Q: What are the target and the starting binder?

A: The target is a DUF2493 domain-containing protein from Synechococcales, possibly a single domain of it: MIVTSGGRDLAWKPAVVEAAIKEAAGGQAVLQLLHGGARGADSLVDRAARRLGWPVVAVSAEWDRYRQAAGPIRNRKMLEAAVMAAAAVEGDVLVLGFPGGAGTRDCLRYAQLLRRSGKSVRVERLH

The binder is a nanobody, numbered sequentially along its chain: EVQLVESGGGVVQPGGSLRLSCVASRIKFTIPSMAWYRQTPGNQRDWLATIIFFGIIIYADSVKGRFTVSRDNAKNTVYLQMNSLRPEDTALYYCRDLRHDYWGQGTLVTVSS

Here is the predicted structure of the unmutated complex.
């Protein structure tokens, strides 16, 4: 399982994003990639995953239901879904952080909490 | 406390279809987080498919295109639709609650040639 997070203003070239996620996967089979469905990093990652032939799902925040808490709630649910899906096959979750703002920092912070609690989570930040 | 009951197993000819059900009791599925497995005697349980949050459904390559997972939240039920069945699909089929790590008792599927 791969989970990505990053800024809405990320302007990396598409080929750079594709190379980054391909290298991070390290030739391992990718069961599913999850991202937040926003513009910027999420859109670039979505395109890159599709070009690599990886299954990809956008996990959108429920702004109408949770308003300002929608982003953090979505991030927690997305990471928990990834952990459960990986656990079903005794696999790992790779969390990739692209440059971004507070939402990206919140996502990576929760990923680190899951890792410290004993979940099979790896966190990599990309520059 | 979650209690899981599989049903829908039986005997079917090769190329046939069956639909398995996994019913959760004693608590409502607020968000389904279930996986299907199967086991033959003397072997480990093989993972088949997972359904989790946001409608994420993931299949093992061995069943992709033949098996379909769906859910009915009003009935607290997850289904496994099995099509184009083969003799090698003969097994005891289990559902698993991924959140609480509970297993059902299993339902037997026999595909006789």
């Amino acid at each position: 399982m791969i989970v990505t997070s990053g800024g809405r203003d990320l302007a990396w070239k598409p080929a750079v994003v594709e190379a980054a996620i391909k290298e991070a996967a390290g030739g391992q089979a990718v069961l599913q990639l999850l991202h937040g469905g926003a513009r910027g990093a999420d859109s670039l990652v979505d395109r890159a995953a599709r070009r690599l032939g990886w299954p990809v799902v956008a996990v959108s925040a429920e702004w109408d239901r949770y308003r300002q808490a929608a982003g953090p709630i979505r991030n927690r649910k997305m990471l928990e879904a990834a952990v459960m899906a990986a656990a079903a096959v005794e696999g790992d979750v790779l969390v990739l952080g692209f440059p971004g703002g507070a939402g990206t920092r919140d996502c990576l912070r929760y990923a680190q909490l899951l890792r410290r609690s004993g979940k099979s989570v790896r966190v990599e930040r990309l520059h | 406390e979650v209690q899981l009951v599989e049903s829908g197993g039986g005997v079917v000819q090769p190329g046939g279809s069956l639909r398995l059900s996994c019913v959760a009791s004693r608590i409502k599925f607020t968000i389904p987080s279930m996986a299907w497995y199967r086991q033959t005697p003397g072997n480990q349980r093989d993972w088949l498919a997972t359904i989790i949050f946001f409608g994420i459904i993931i299949y093992a390559d061995s069943v992709k295109g033949r098996f379909t997972v769906s859910r009915d939240n009003a009935k607290n039920t997850v289904y496994l639709q099995m099509n184009s069945l083969r003799p090698e699909d003969t097994a005891l089929y289990y559902c698993r609650d991924l959140r609480h790590d509970y297993w059902g008792q299993g339902t037997l599927v026999t595909v006789s040639s």

Q: Where do they meet?

A: The nanobody covers a largely nonpolar patch of the target, formed by a helical stretch from Lys77 to Val89 and neighbouring strand and loop residues, including Leu31, Gln32, Val57 and Val59. All structures and binding effects here are computed predictions, with no experiment behind them.

Q: What does S33H in CDR1 do?

A: Predicted affinity rises, and this variant becomes the current lead. Ser33 touches target Met84, while the larger histidine also reaches Ala81, probably filling spare room along the helix. Binder Ile52 and Phe53 gain contacts with target Ala85 and Lys77, respectively.

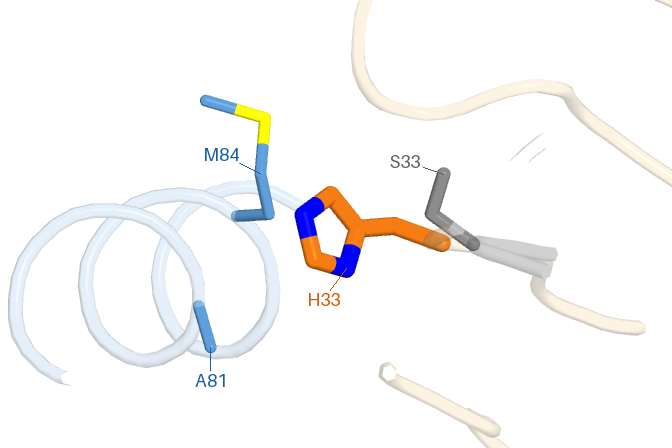
S33H beside Ala81 and Met84, with the old side chain gray, the new one orange and target residues blue. In every panel, a dashed line is a polar contact in that particular model; the text counts only contacts that most of the models share.

Q: And I52E in CDR2?

A: Predicted affinity falls sharply. Ile52 lies against target Ala81 and Ala85, but with glutamate there is no reliable pose. With these neighbours, at least, a charge seems a poor replacement for that nonpolar packing.

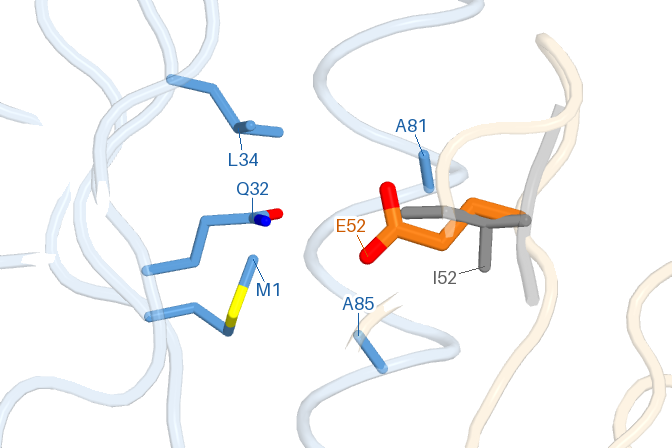
I52E with target Gln32, Leu34, Ala81 and Ala85.

Q: What about I56L in CDR2, with R96H and L98I in CDR3?

A: Together they cause a steep fall in predicted affinity. In the current lead, Ile56 meets target Val57, Arg96 grazes Ala87 and Ala88, and Leu98 covers Met84 and Ala88. The variant has no dependable placement, and no single mutation can be blamed.

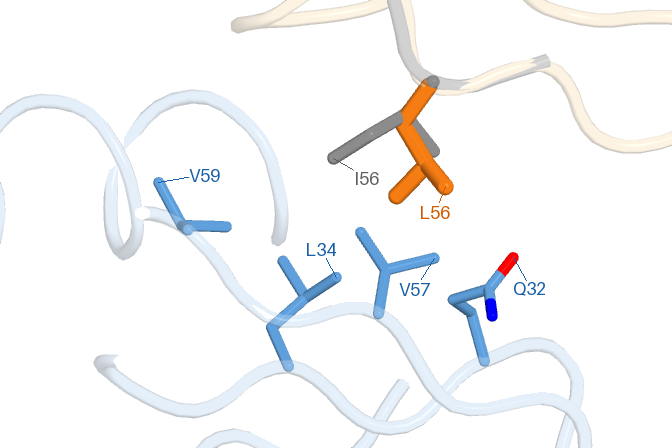
I56L overlaid on the earlier design's pose, with target Gln32, Leu34, Val57 and Val59.

Q: How does R96K fare alone?

A: Predicted affinity falls. Lysine keeps the charge but loses arginine's light touch on target Ala87 and Ala88, so the longer reach and flat tip of arginine may matter.

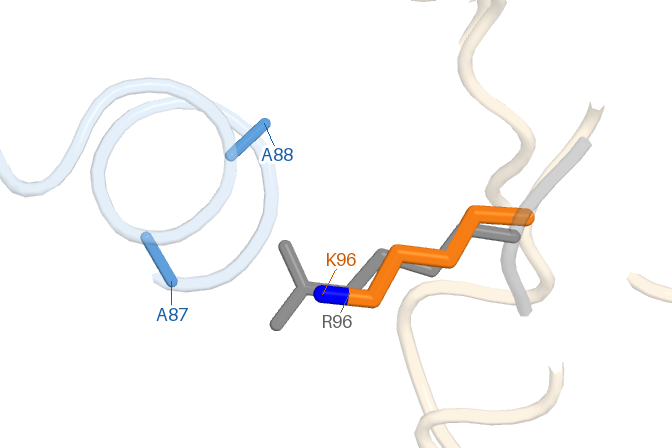
R96K near target Ala87 and Ala88.

Q: What comes of I58V in CDR2?

A: The fall in predicted affinity is large. Ile58 nestles against target Met1, Leu31 and Gln32, whereas valine, one carbon smaller, keeps only Leu31. It probably leaves this spot underfilled.

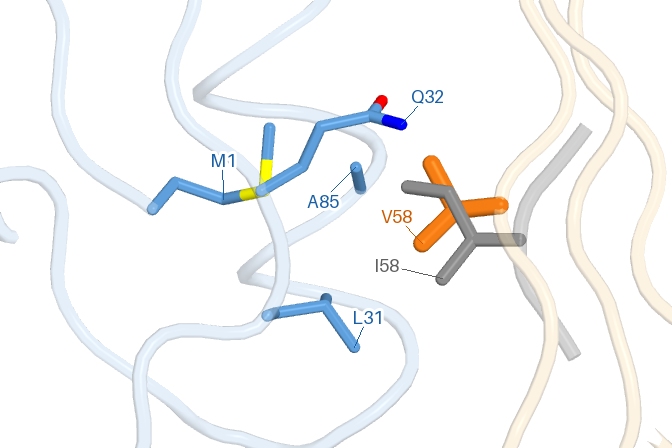
I58V with target Met1, Leu31, Gln32 and Ala85.

Q: And P32N in CDR1, with T50I and I52E in CDR2?

A: Predicted affinity rises, making this the current lead. Binder position 32 stays out of contact. Ile50 packs against target Ala85 and Ala88, which threonine only brushes, while Glu52 keeps Ala81 but gives up Ala85. Binder Ile57 gains a backbone hydrogen bond to target Gln32, Arg99 meets target Met84, and Ile56 leaves target Val57. Perhaps Ile50 takes over the nonpolar packing and makes the glutamate tolerable, though its role is not isolated.

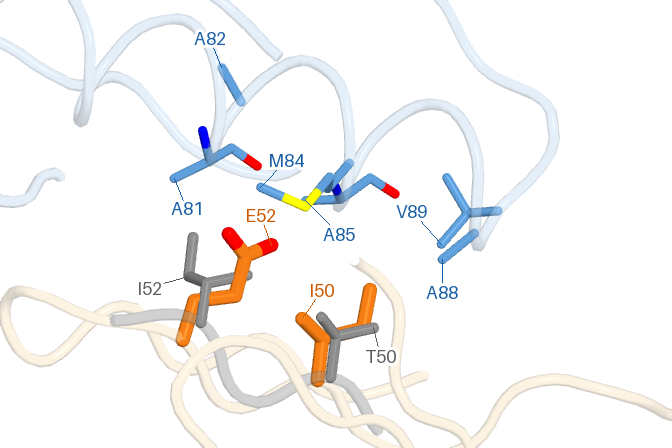
T50I and I52E with target Ala81, Met84, Ala85 and Ala88.

Q: What happens with H33F, E52A and F53E, across CDR1 and CDR2?

A: They lower predicted affinity. Phe33 adds target Ala85 to histidine's contacts, but Ala52 loses Ala81 and Glu53 loses Lys77. Binder Phe54 picks up target Ala81, while Ile50 and Leu98 lose Ala85 and Met84, respectively. The new ring may crowd its neighbours, but the three effects are entangled.

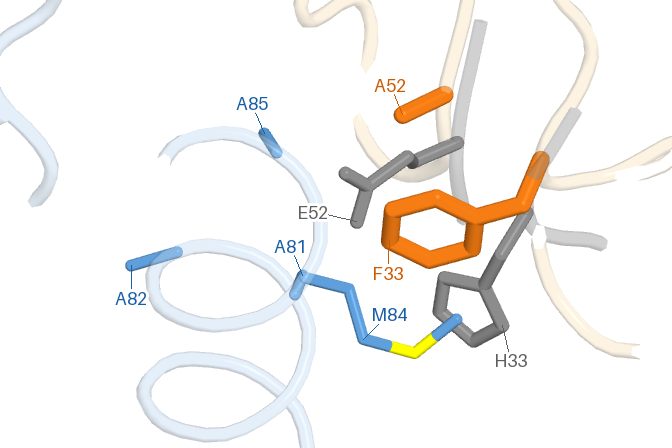
H33F and E52A with target Ala81, Met84 and Ala85.

Q: What about R99S in CDR3?

A: Predicted affinity falls. Arg99 forms a salt bridge with target Glu80 and lies along Met84, whereas serine merely skims Met84. Losing both the charge pair and the packing plausibly explains the cost in this design.

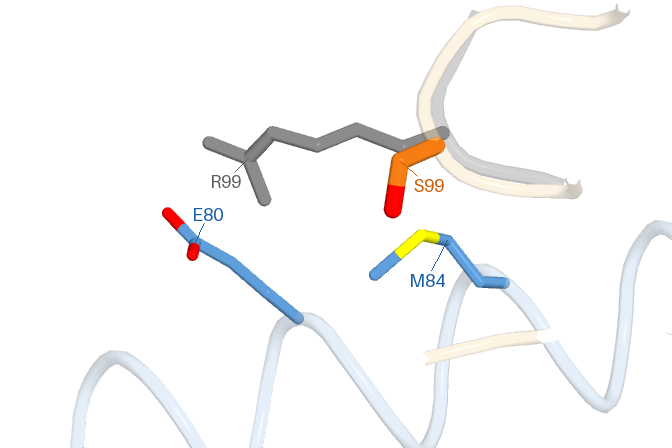
R99S beside target Glu80 and Met84.

Q: And H100Y, next door?

A: Predicted affinity is essentially unchanged, so the current lead stands. Neither ring makes lasting contact with the target.

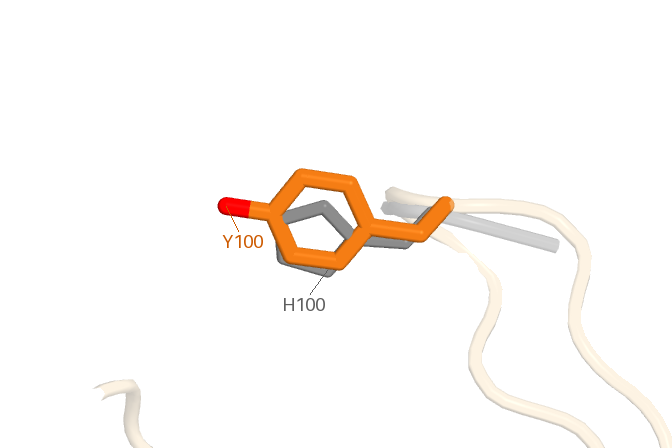
H100Y, with no target residue close enough to draw.

Q: How about M34V in CDR1, together with F53E and R99S?

A: This combination raises predicted affinity and becomes the current lead. Binder position 34 stays clear of the target, Glu53 gives up Lys77, and Ser99 loses the Glu80 salt bridge and most contact with Met84. Binder His33 also loses target Ala81. The contacts do not explain the gain, especially since R99S alone is unfavorable. Val34 might subtly reposition the loops, but that is conjecture.

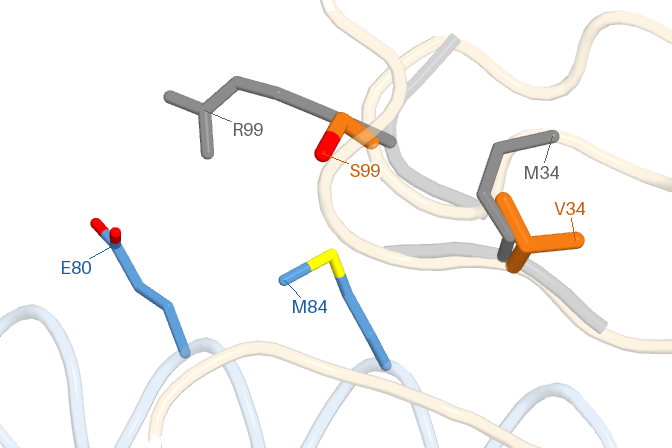
M34V and R99S with target Glu80 and Met84.

Q: What do I50L, E52D and S99D do?

A: Predicted affinity falls a long way. The current lead's Ile50, Glu52 and Ser99 touch target Ala85, Ala81 and, faintly, Met84, but the variant has no trustworthy pose. Altered shapes against the helix or a negative charge near target Glu80 could each contribute.

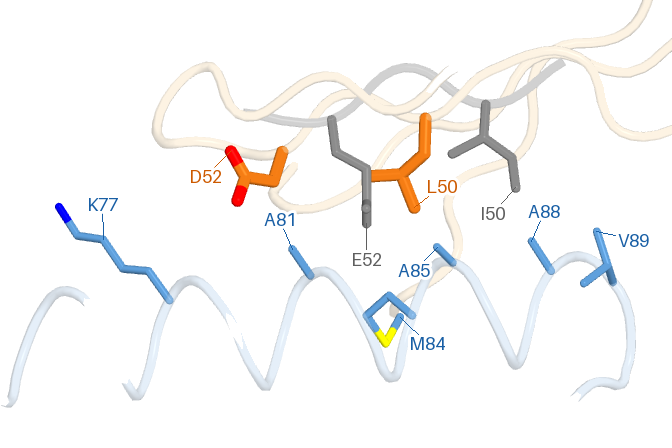
I50L and E52D with target Ala81, Met84, Ala85 and Ala88.

Q: And H33F by itself?

A: It brings a sharp fall in predicted affinity. His33 touches only target Met84, while phenylalanine spreads onto Ala81 and Ala85, and binder Ile56 also gains Ala81. However, binder Ile50 and Glu52 lose their helix contacts, and Tyr37 loses its hydrogen bond to the backbone of target Ala88. The bulkier ring seems to gain contacts at its neighbours' expense.

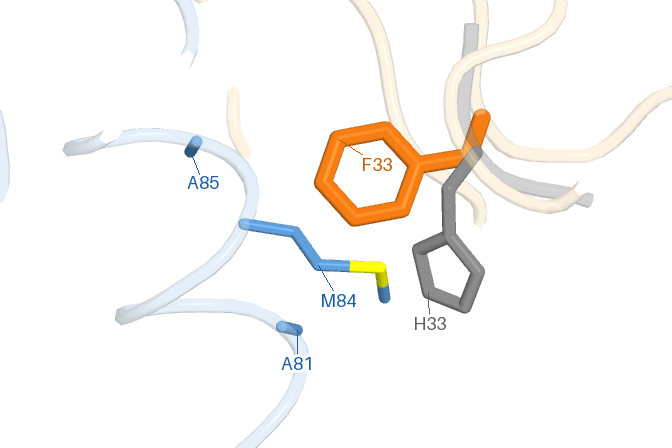
H33F against target Ala81, Met84 and Ala85.

Q: What about I50Y, L98I and S99Y?

A: Predicted affinity falls heavily. Ile50 rests on target Ala85, Leu98 on Met84 and Ala88, and Ser99 at the edge of Met84, but the variant cannot be placed with confidence. The tyrosines may be too bulky. L98I also appears in an earlier variant with no reliable pose, though never alone.

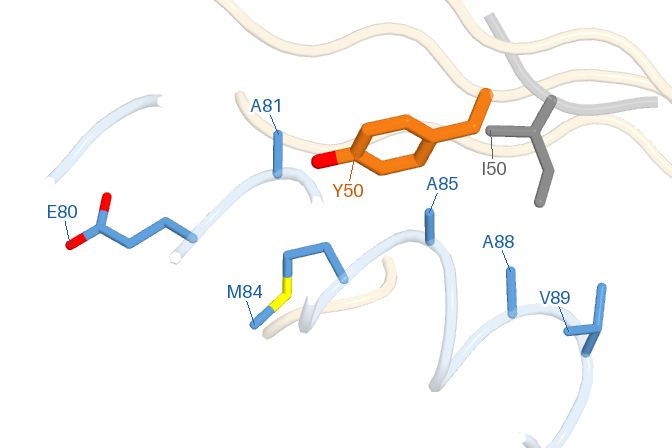
I50Y with target Ala81, Met84, Ala85 and Ala88.

Q: How does I56Q in CDR2 turn out?

A: There is a large fall in predicted affinity. Ile56 now packs against target Leu34, whereas glutamine shifts to Gln32 and Val57. Binder Ile50 gains target Ala88, but that apparently cannot offset replacing a hydrophobic pairing with a polar side chain.

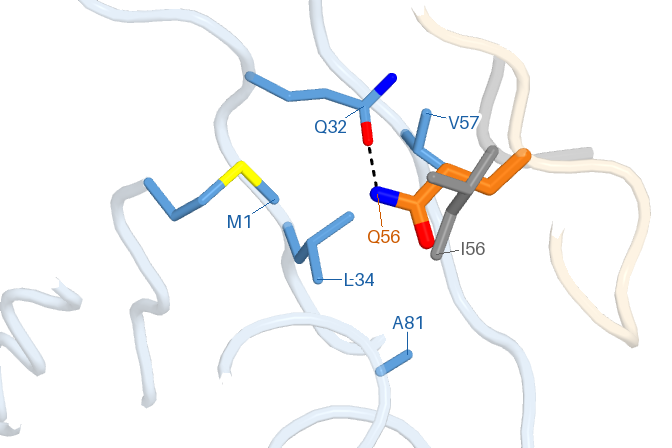
I56Q with target Gln32, Leu34 and Val57.

Q: And I58T?

A: Predicted affinity falls. Threonine keeps target Leu31, loses Met1 and swaps packing on Gln32 for a hydrogen bond, while binder Trp47 gains target Leu31. The bond may soften the loss, but as with valine, a smaller side chain seems to fill this spot less well.

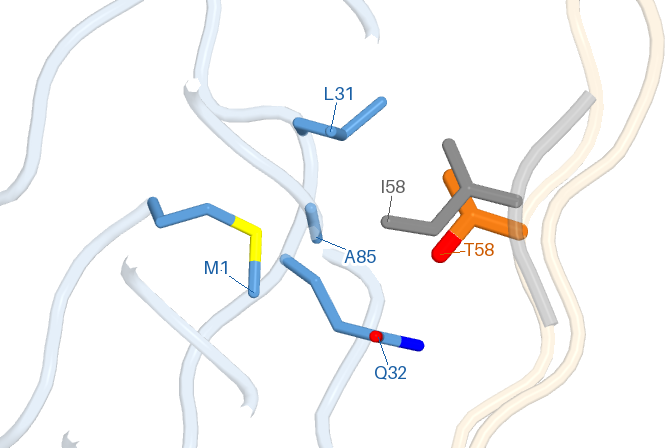
I58T with target Met1, Leu31 and Gln32.

Q: What follows from E52P, I57Y and S99E?

A: They send predicted affinity steeply down. Pro52 loses target Ala81 and Tyr57 loses the backbone hydrogen bond to Gln32, though Glu99 packs on Met84. Binder Ile56 takes over that bond but leaves target Leu34, and Ile58 leaves Met1. His33 and Ile50 gain target Ala81 and Ala88, respectively. The pattern suggests CDR2 has shifted, without singling out a mutation.

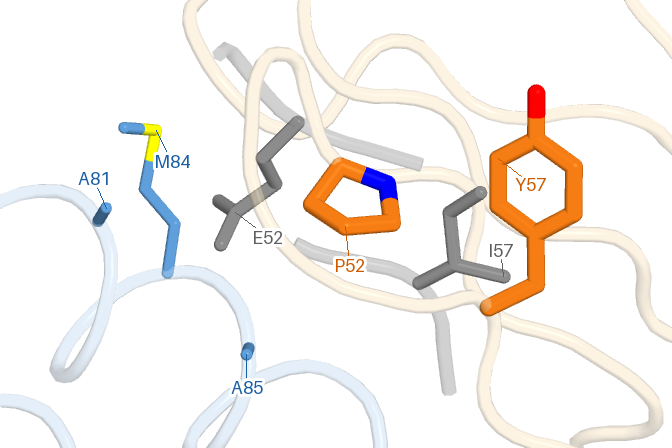
E52P and I57Y with target Ala81, Met84 and Ala85.

Q: What about I57V?

A: Predicted affinity falls sharply. The backbone hydrogen bond to target Gln32 disappears, although binder Ile50 gains target Ala88. Valine has the same backbone atoms, so the side chain presumably acts indirectly, by positioning this part of CDR2.

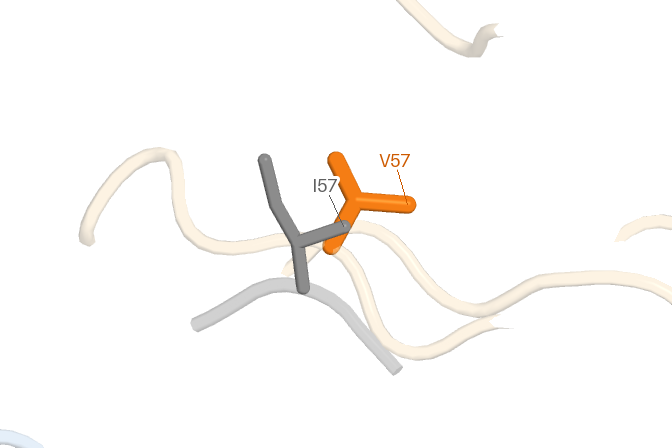
I57V, with no target residue near enough to show.

Q: And S99A?

A: Predicted affinity holds about level, and the current lead stays. Both residues only graze target Met84, suggesting that serine's hydroxyl adds little.

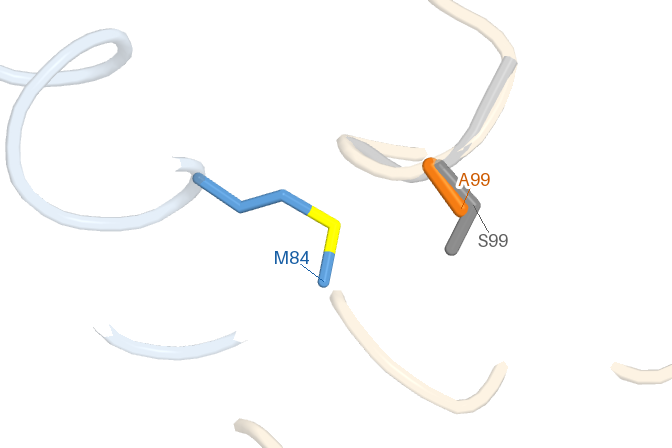
S99A near target Met84.

Q: Which design is best overall?

A: The one carrying P32N, S33H, M34V, T50I, I52E, F53E and R99S. Its modelled interface is confident, and its predicted affinity is far above that of the starting design.

Its sequence is: EVQLVESGGGVVQPGGSLRLSCVASRIKFTINHVAWYRQTPGNQRDWLAIIEEFGIIIYADSVKGRFTVSRDNAKNTVYLQMNSLRPEDTALYYCRDLSHDYWGQGTLVTVSS

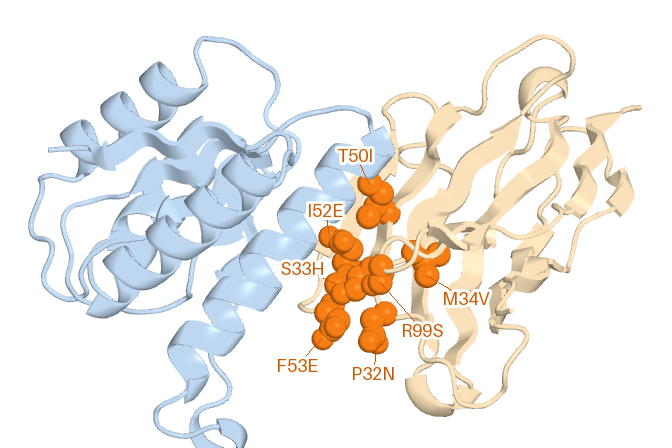
The final complex, with the target pale blue, the binder pale orange and side chains that differ from the start as orange spheres.

Q: What does this target want from a binder?

A: The predictions favor closely fitted, mostly nonpolar packing. Along the target helix, binder His33 covers Met84, Ile50 covers Ala85, and Leu98 spans Met84 and Ala88. Glu52 meets Ala81, but is tolerated only alongside other mutations. From the framework, Tyr37 hydrogen-bonds to the backbone of target Ala88 and Trp47 rests on Val89, while binder Phe54 bridges target Val59 and Lys77, though none of these three is varied.

Beside the helix, the predictions favor three consecutive binder isoleucines: Ile56 against target Leu34, Ile57 holding its backbone to Gln32, and Ile58 against Met1, Leu31 and Gln32. They argue against glutamine at 56, smaller side chains at 57 or 58, phenylalanine at 33 and lysine in place of Arg96. Positions 99 and 100 look more forgiving, and a mutation's predicted effect can depend on what changes with it.